The surface this binder covers is mostly helical, with nonpolar side chains lying among charged ones. It belongs to the antitoxin component of a Weissella toxin-antitoxin system, possibly a single domain of that protein. The binder is a 90-residue minibinder.

Target sequence: MENNNKDIRYLKAMLQFVDEIQEIASRQPLVDILDKPDVELSAIMMKLTQIGELVGRLSFNTIENYPDVPWIQIKGLRNTIVHEYEKVDREQLKDVITTDLDSLKDMLNDVVRNELRRTRNEF

Starting binder: SSDDNLNDEQKPARVVAFLLAKLKRSRSDDLLGYVRRNYGEMLREGAELGLNAENVRSLVDLLAASADEAEARGKLRRMAQFYFDEDDVQ

Predicted structure:
């Protein structure tokens, strides 16, 4: 019961970070962010890290109730992009920003919707 | 009241580690039976260790609701893989 309310807050925080990444990426061509790594790239990477940490706080029921969500991949998202000595894999990051974040946003919105319905339907 | 601070150190990962260590010490081959027989003990021991009570109960309930041993072990393996980056968790 109490874990579902906390999960909804964590999921919404993840959605907020996704929105913030997409907003940063919308201000200029992605190639410019990747070719001239500056505060934008650092902010994107920090927000990806925060998403992974929030996933790690989700309850056991949420992880098991949504097996189609790739929770492990989301939790380790930064680690799949960053190589040794914090070198960013440009093609992995490009795929995340252009494709994976939209899919993640859709999946997280579905989970939030279902969890809100579950919390309000106590039959 | 029981509204103790739920900090990052009391995340679900701590509860999974607790159960894995307890199973290792018991050397039980019967995860599902072990969890059902030791339900109250796990809640009590978790509380003594400062673990989040709702997380302990959630994990134990999730495992205890399994249809058979294979399902219970699958759930525990997925939880261990999710919270820890290693495949050698037993």
């Amino acid at each position: 019961m109490e874990n579902n309310n906390k999960d909804i807050r964590y999921l919404k925080a993840m959605l907020q970070f996704v929105d913030e990444i997409q907003e940063i990426a919308s201000r200029q061509p992605l190639v410019d962010i990747l070719d001239k790594p500056d505060v934008e790239l650092s902010a994107i990477m920090m927000k990806l890290t925060q998403i992974g940490e929030l996933v790690g706080r989700l309850s056991f029921n949420t992880i098991e109730n949504y097996p189609d969500v790739p929770w492990i991949q989301i939790k380790g998202l930064r680690n799949t992009i960053v190589h040794e000595y914090e070198k960013v894999d440009r093609e992995q990051l490009k795929d995340v920003i252009t494709t994976d974040l939209d899919s993640l946003k859709d999946m997280l919105n579905d989970v939030v919707r279902n969890e809100l319905r579950r919390t309000r339907n106590e039959f | 009241s029981s509204d103790d601070n739920l900090n990052d150190e009391q995340k679900p990962a701590r509860v999974v580690a607790f159960l894995l260590a307890k199973l290792k010490r018991s050397r039980s081959d019967d995860l599902l039976g072990y969890v059902r027989r030791n339900y109250g003990e796990m809640l009590r021991e978790g509380a003594e260790l400062g673990l989040n009570a709702e997380n302990v109960r959630s994990l134990v309930d999730l495992l205890a609701a399994s249809a058979d041993e294979a399902e219970a072990r699958g759930k525990l393996r997925r939880m261990a893989q999710f919270y820890f980056d290693e495949d050698d968790v037993q």

All structures and outcomes here come from computation, with nothing measured in an assay. Each round makes one mutation in the binder and compares it with the running best, initially the starting design.

What does arginine in place of Ser58, in helix 3, do?

Prediction: Binding is weaker. Serine only grazes the target's Asn3, Phe60 and Asn61, and with arginine the binder cannot be placed reliably. A long, charged side chain may not fit here.

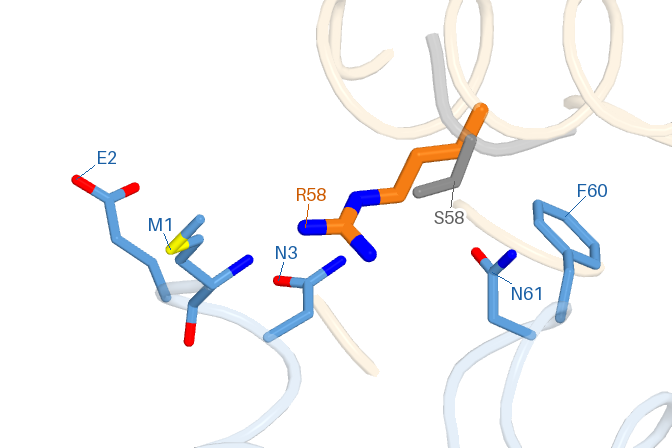
Arginine in place of Ser58, with the old side chain gray, the new one orange and target residues, including Asn3, Phe60 and Asn61, blue. Dashes in these pictures mark polar contacts in a single prediction; the text goes by what most predictions agree on, which may be fewer bonds.

How does tyrosine in place of Glu54, also in helix 3, fare?

Prediction: It underperforms in silico. Glutamate sits near the target's like-charged Glu2, yet removing that possible repulsion leaves the docking uncertain. The contacts do not explain why.

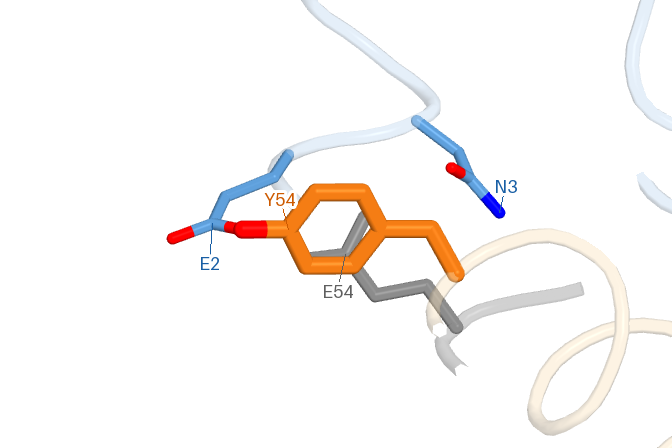
Tyrosine in place of Glu54, with the target's Glu2 and Asn3.

What about lysine in place of Leu62, further along that helix?

Prediction: The modelled interaction gets weaker. Leucine rests against the target's Phe60 and Glu64. Lysine could in principle pair with that glutamate, but no dependable arrangement emerges, suggesting that leucine's nonpolar fit matters more.

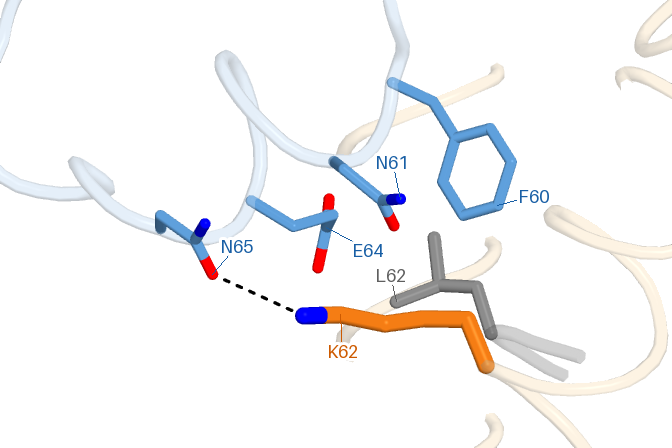
Lysine in place of Leu62, with the target's Phe60 and Glu64.

What happens with tyrosine in place of Phe82, in helix 4?

Prediction: This mutation comes out behind. Phenylalanine nestles among the target's Val55, Gly56, Ile63, Trp71, Ile72 and Lys75, with a backbone hydrogen bond to that lysine. Tyrosine leaves the binder's placement in doubt, perhaps because its hydroxyl is too polar or bulky for this largely greasy pocket.

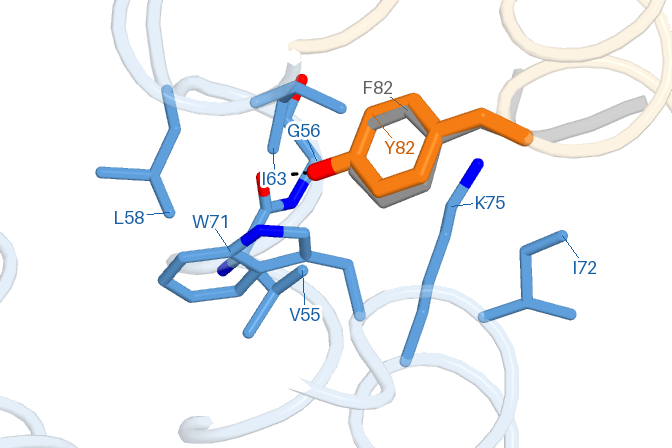
Tyrosine in place of Phe82, with the target's Val55, Ile63, Trp71 and Ile72.

And aspartate in place of neighbouring Tyr83?

Prediction: It destabilizes the modelled complex. Tyrosine lies against the target's Phe60 and hydrogen-bonds to the backbone of its Leu58. Short, charged aspartate probably cannot replace the ring, and no trustworthy docking results.

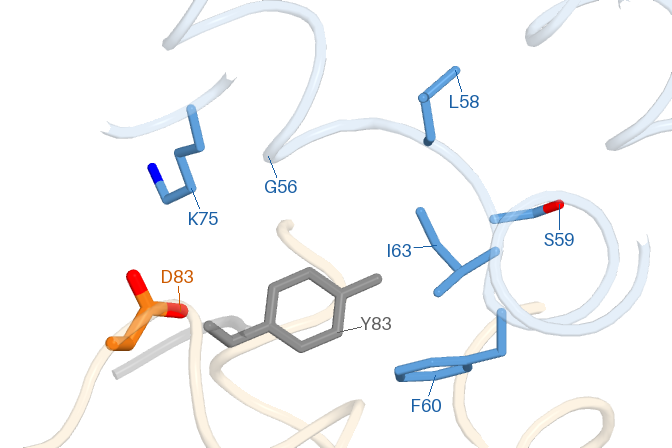
Aspartate in place of Tyr83, with the target's Leu58 and Phe60.

How does asparagine in place of Lys11, in helix 1, compare?

Prediction: The two are about level. Lysine is near the target's positive Arg57, whereas neutral asparagine just brushes that residue and Gly56. The binder's Glu54 also ceases to sit near the target's Glu2. Neither like-charge pairing seems costly.

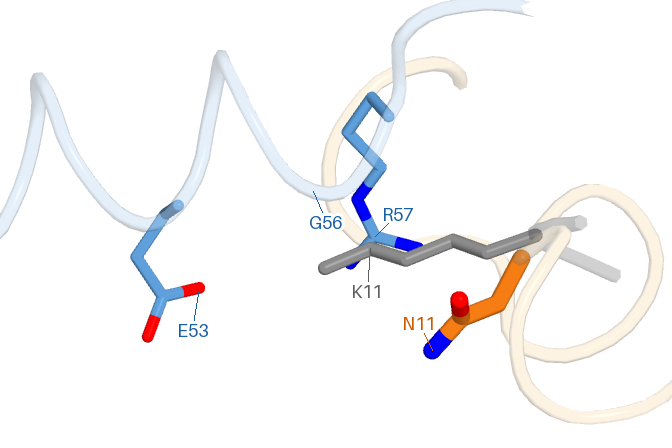
Asparagine in place of Lys11, with the target's Gly56 and Arg57.

What follows from glutamate in place of Gln81, in helix 4?

Prediction: Little changes. Both side chains only skim the target's Ile72, so the added charge apparently has little to act on. The starting design remains the running best.

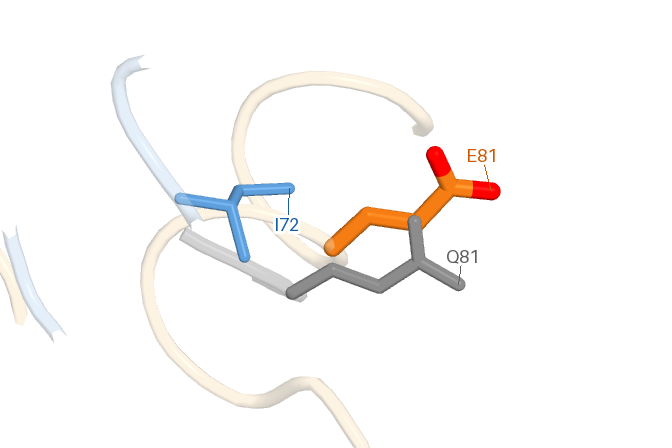
Glutamate in place of Gln81, with the target's Ile72.

What does tryptophan in place of Leu59, in helix 3, do?

Prediction: Computed binding weakens. Leucine presses against the target's Phe60, while tryptophan yields no convincing complex. Its double ring may crowd a space that leucine already fills.

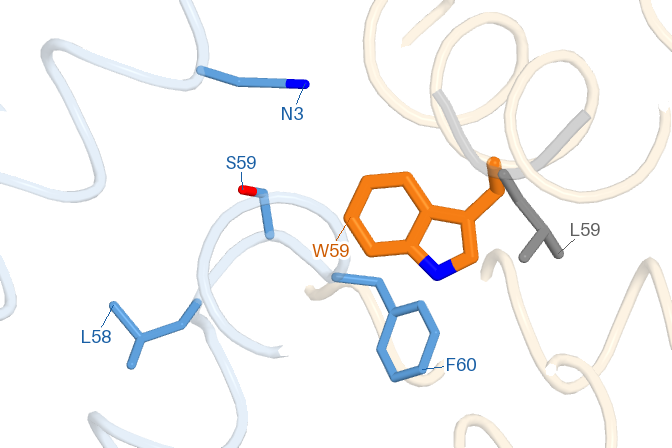
Tryptophan in place of Leu59, with the target's Phe60.

How does leucine in place of Phe82 fare?

Prediction: It outperforms in silico and becomes the running best. Leucine gives up contact with the target's Gly56 but keeps the rest of the pocket and the backbone hydrogen bond. The binder's Gln81 now leans on the target's Ile72, and its Glu54 hydrogen-bonds to the backbone of the target's Asn3. Together with the tyrosine result, this suggests the pocket prefers a compact, nonpolar occupant.

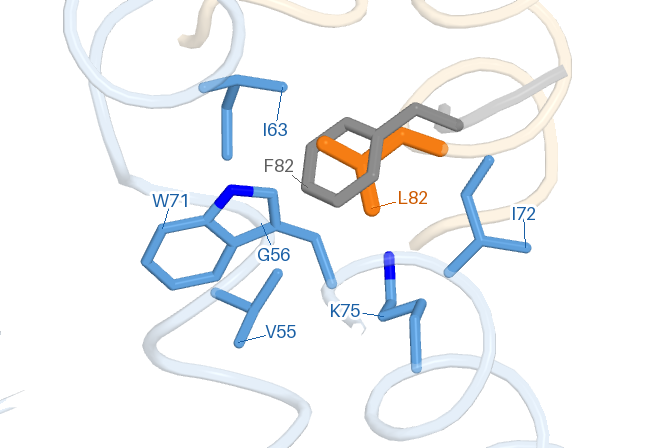
Leucine in place of Phe82, with the target's Val55, Ile63, Trp71, Ile72 and Lys75.

What about methionine in place of Pro12, in helix 1?

Prediction: The modelled interaction gets stronger, and methionine joins Leu82 in the running best. Proline at this stage touches only the target's Phe60, while methionine spans its Arg57, Leu58, Ser59 and Phe60.

The binder also shifts. Its Asp8 hydrogen-bonds to the target's Tyr10 and meets Arg57, and its Glu9 reaches the target's Gly56. Its Glu54 leaves the target's Asn3, and its Leu82 leaves the target's Val55. The gain could reflect the new side chain, the repositioning or the removal of proline, which disrupts helical hydrogen bonding.

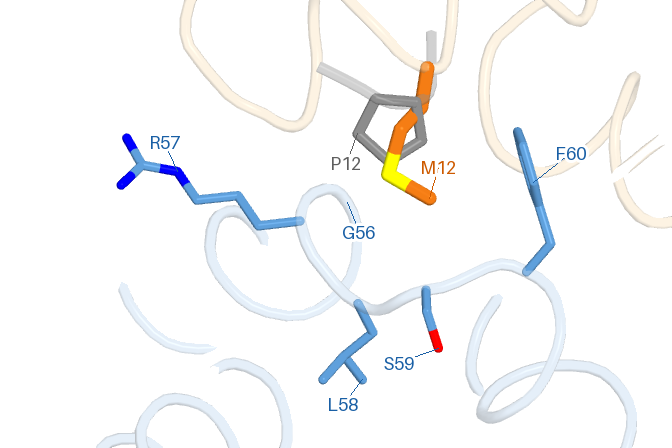
Methionine in place of Pro12, with the target's Arg57, Leu58, Ser59 and Phe60.

And glycine in place of Met12?

Prediction: Glycine comes out ahead and replaces methionine in the running best. It loses methionine's broad contact and scarcely reaches the target's Phe60. The binder's Glu9 gains contact with the target's Arg57, while its Tyr83 loses packing and a hydrogen bond at the target's Gly56. Methionine's bulk thus seems dispensable. Both replacements may benefit from lacking proline's constraint, with glycine also leaving helix 1 room to settle.

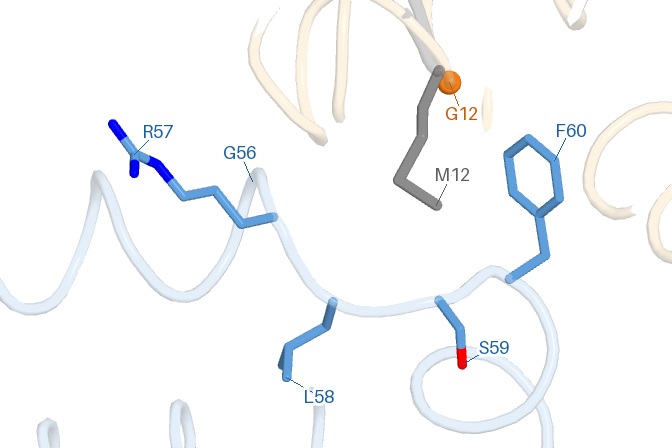
Glycine in place of Met12, with the target's Arg57 and Phe60.

What happens with aspartate in place of Asn55, in helix 3?

Prediction: Binding is essentially unchanged. Asparagine grazes the target's Phe60, and aspartate grazes both its Phe60 and Asn3. Such glancing contact probably makes the charge unimportant.

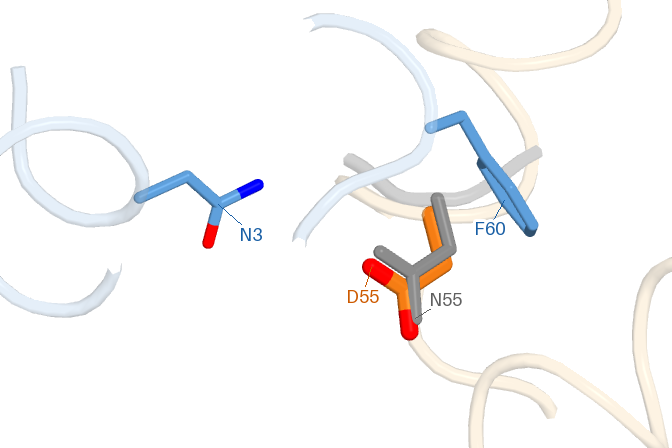
Aspartate in place of Asn55, with the target's Asn3 and Phe60.

How does threonine in place of Val15, in helix 1, compare?

Prediction: It ends up roughly even. Both sit against the target's Phe60, and their similar branched shapes may explain why the hydroxyl is tolerated.

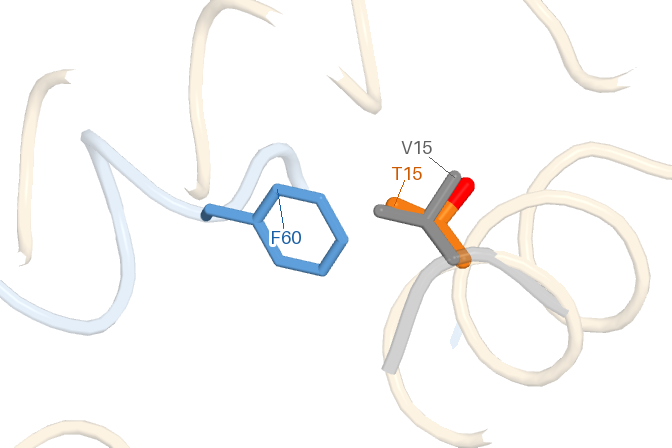
Threonine in place of Val15, with the target's Phe60.

What does alanine in place of Ser2, in the binder's opening loop, do?

Prediction: It makes no appreciable difference, as might be expected when neither residue keeps hold of the target. The design with Gly12 and Leu82 remains the running best.

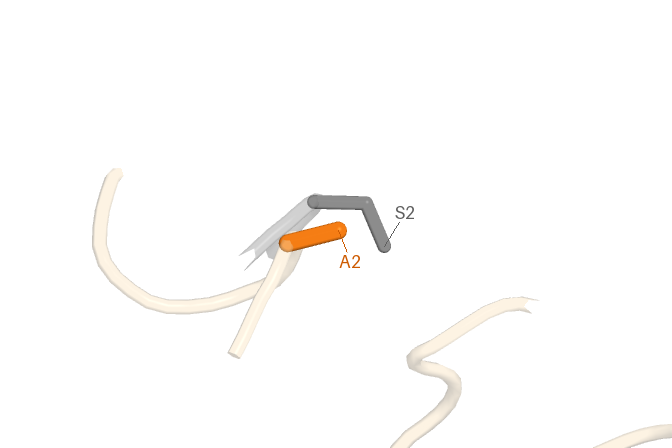
Alanine in place of Ser2, with no target residue near enough to draw.

What follows from tryptophan in place of Leu62?

Prediction: The modelled interaction gets much weaker. Tryptophan keeps contact with the target's Glu64 but loses its Phe60. The binder's Ser58 gains a hydrogen bond to that glutamate, but the binder's Arg78 loses its salt bridge there and the binder's Lys75 its packing. Like the lysine result, this suggests the site needs both leucine's size and its nonpolar character.

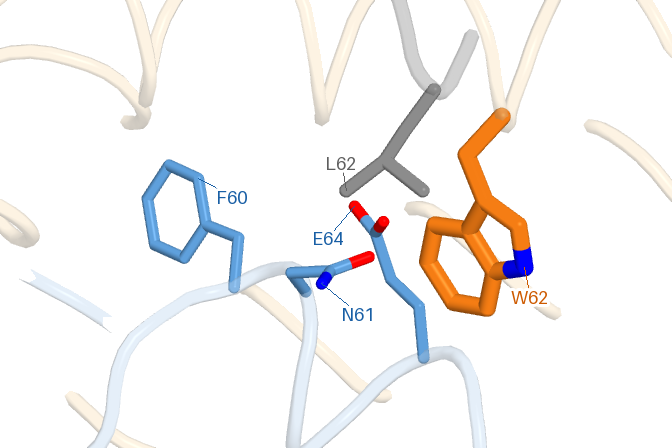
Tryptophan in place of Leu62, with the target's Phe60 and Glu64.

How does isoleucine in place of Glu9, in helix 1, fare?

Prediction: It falls far behind. Glutamate lies along the target's Gly56 and Arg57 and forms a salt bridge with the target's Lys75. Uncharged isoleucine retains only Gly56. The binder's Asp8 also loses its salt bridge to the target's Lys6, and its Asn7 leaves the target's Arg57. The acid probably helps anchor this whole stretch.

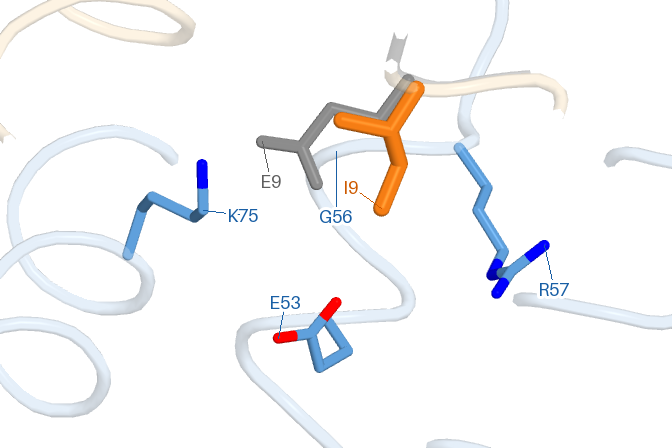
Isoleucine in place of Glu9, with the target's Gly56, Arg57 and Lys75.

What about valine in place of Tyr83?

Prediction: It greatly destabilizes the modelled complex. Valine still touches the target's Phe60, but the binder's Val15 leaves that ring, its Met79 leaves the target's Ile63, and its Asn7 leaves the target's Arg57. With aspartate also weaker, tyrosine's large ring may support the surrounding packing.

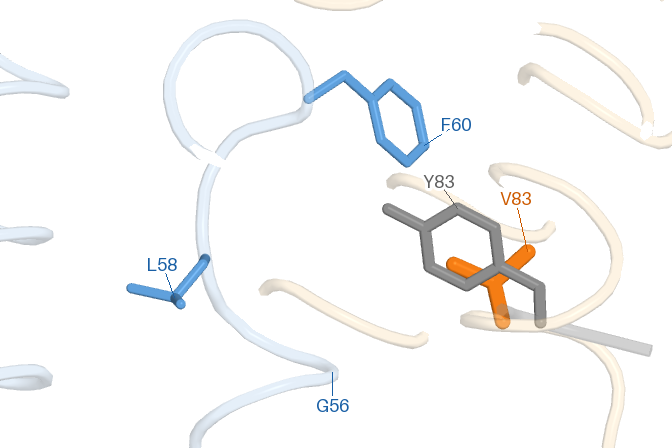
Valine in place of Tyr83, with the target's Gly56, Leu58 and Phe60.

And tyrosine in place of Asp8, in helix 1?

Prediction: Binding is far weaker. Aspartate forms a salt bridge with the target's Lys6, hydrogen-bonds to its Tyr10 and touches its Arg57. Tyrosine rests on the target's Gly56 and Arg57 but makes neither polar link. The binder's Asn7 and Glu9 also lose the target's Arg57, and its Val15 loses the target's Phe60. A neutral ring seems a poor substitute for an acid on this positive patch.

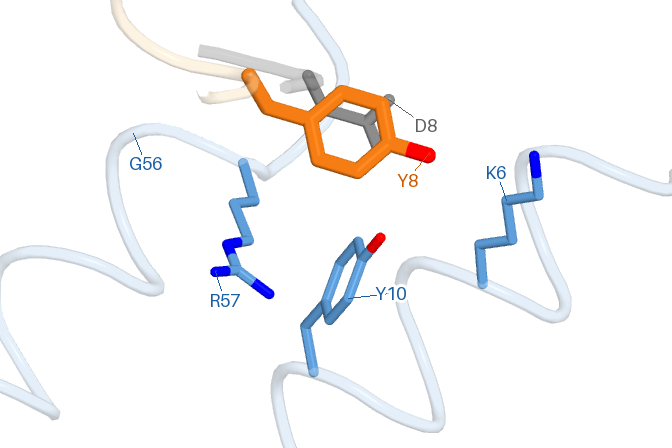
Tyrosine in place of Asp8, with the target's Lys6, Tyr10, Gly56 and Arg57.

The overall best design carries leucine in place of Phe82 and glycine in place of Pro12. It far outperforms the starting design in silico, and its interface is predicted with confidence.

Final binder: SSDDNLNDEQKGARVVAFLLAKLKRSRSDDLLGYVRRNYGEMLREGAELGLNAENVRSLVDLLAASADEAEARGKLRRMAQLYFDEDDVQ

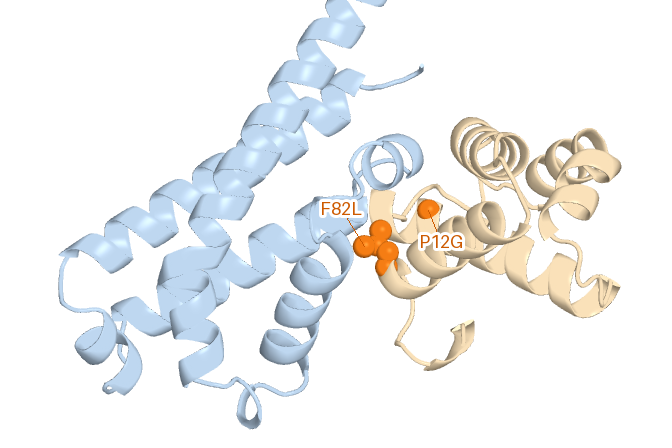
The whole final complex, with the target pale blue, the binder pale orange and the positions that differ from the start as orange spheres.

What does this target want from a binder?

The predictions favor a nonpolar cradle around the target's Phe60, made here by the binder's Val15, Val16, Leu59, Leu62, Met79 and Tyr83. They favor leucine at binder positions 59 and 62, a large ring at 83, and a compact nonpolar side chain at 82, facing the target's Ile63, Trp71 and Ile72. At binder position 12, glycine leads methionine, which leads proline.

Around this core, the predictions favor complementary charges: the binder's Asp8 with the target's Lys6, its Glu9 with the target's Lys75, and its Arg78 with the target's Glu64, though Arg78 itself is never mutated.

They argue against removing the acids at binder positions 8 and 9, shrinking 83, adding a hydroxyl-bearing ring at 82, putting charge at 62, or placing bulky residues at 54, 58, 59 or 62. Binder positions 2, 11, 15, 55 and 81 tolerate the mutations tried without a predicted gain.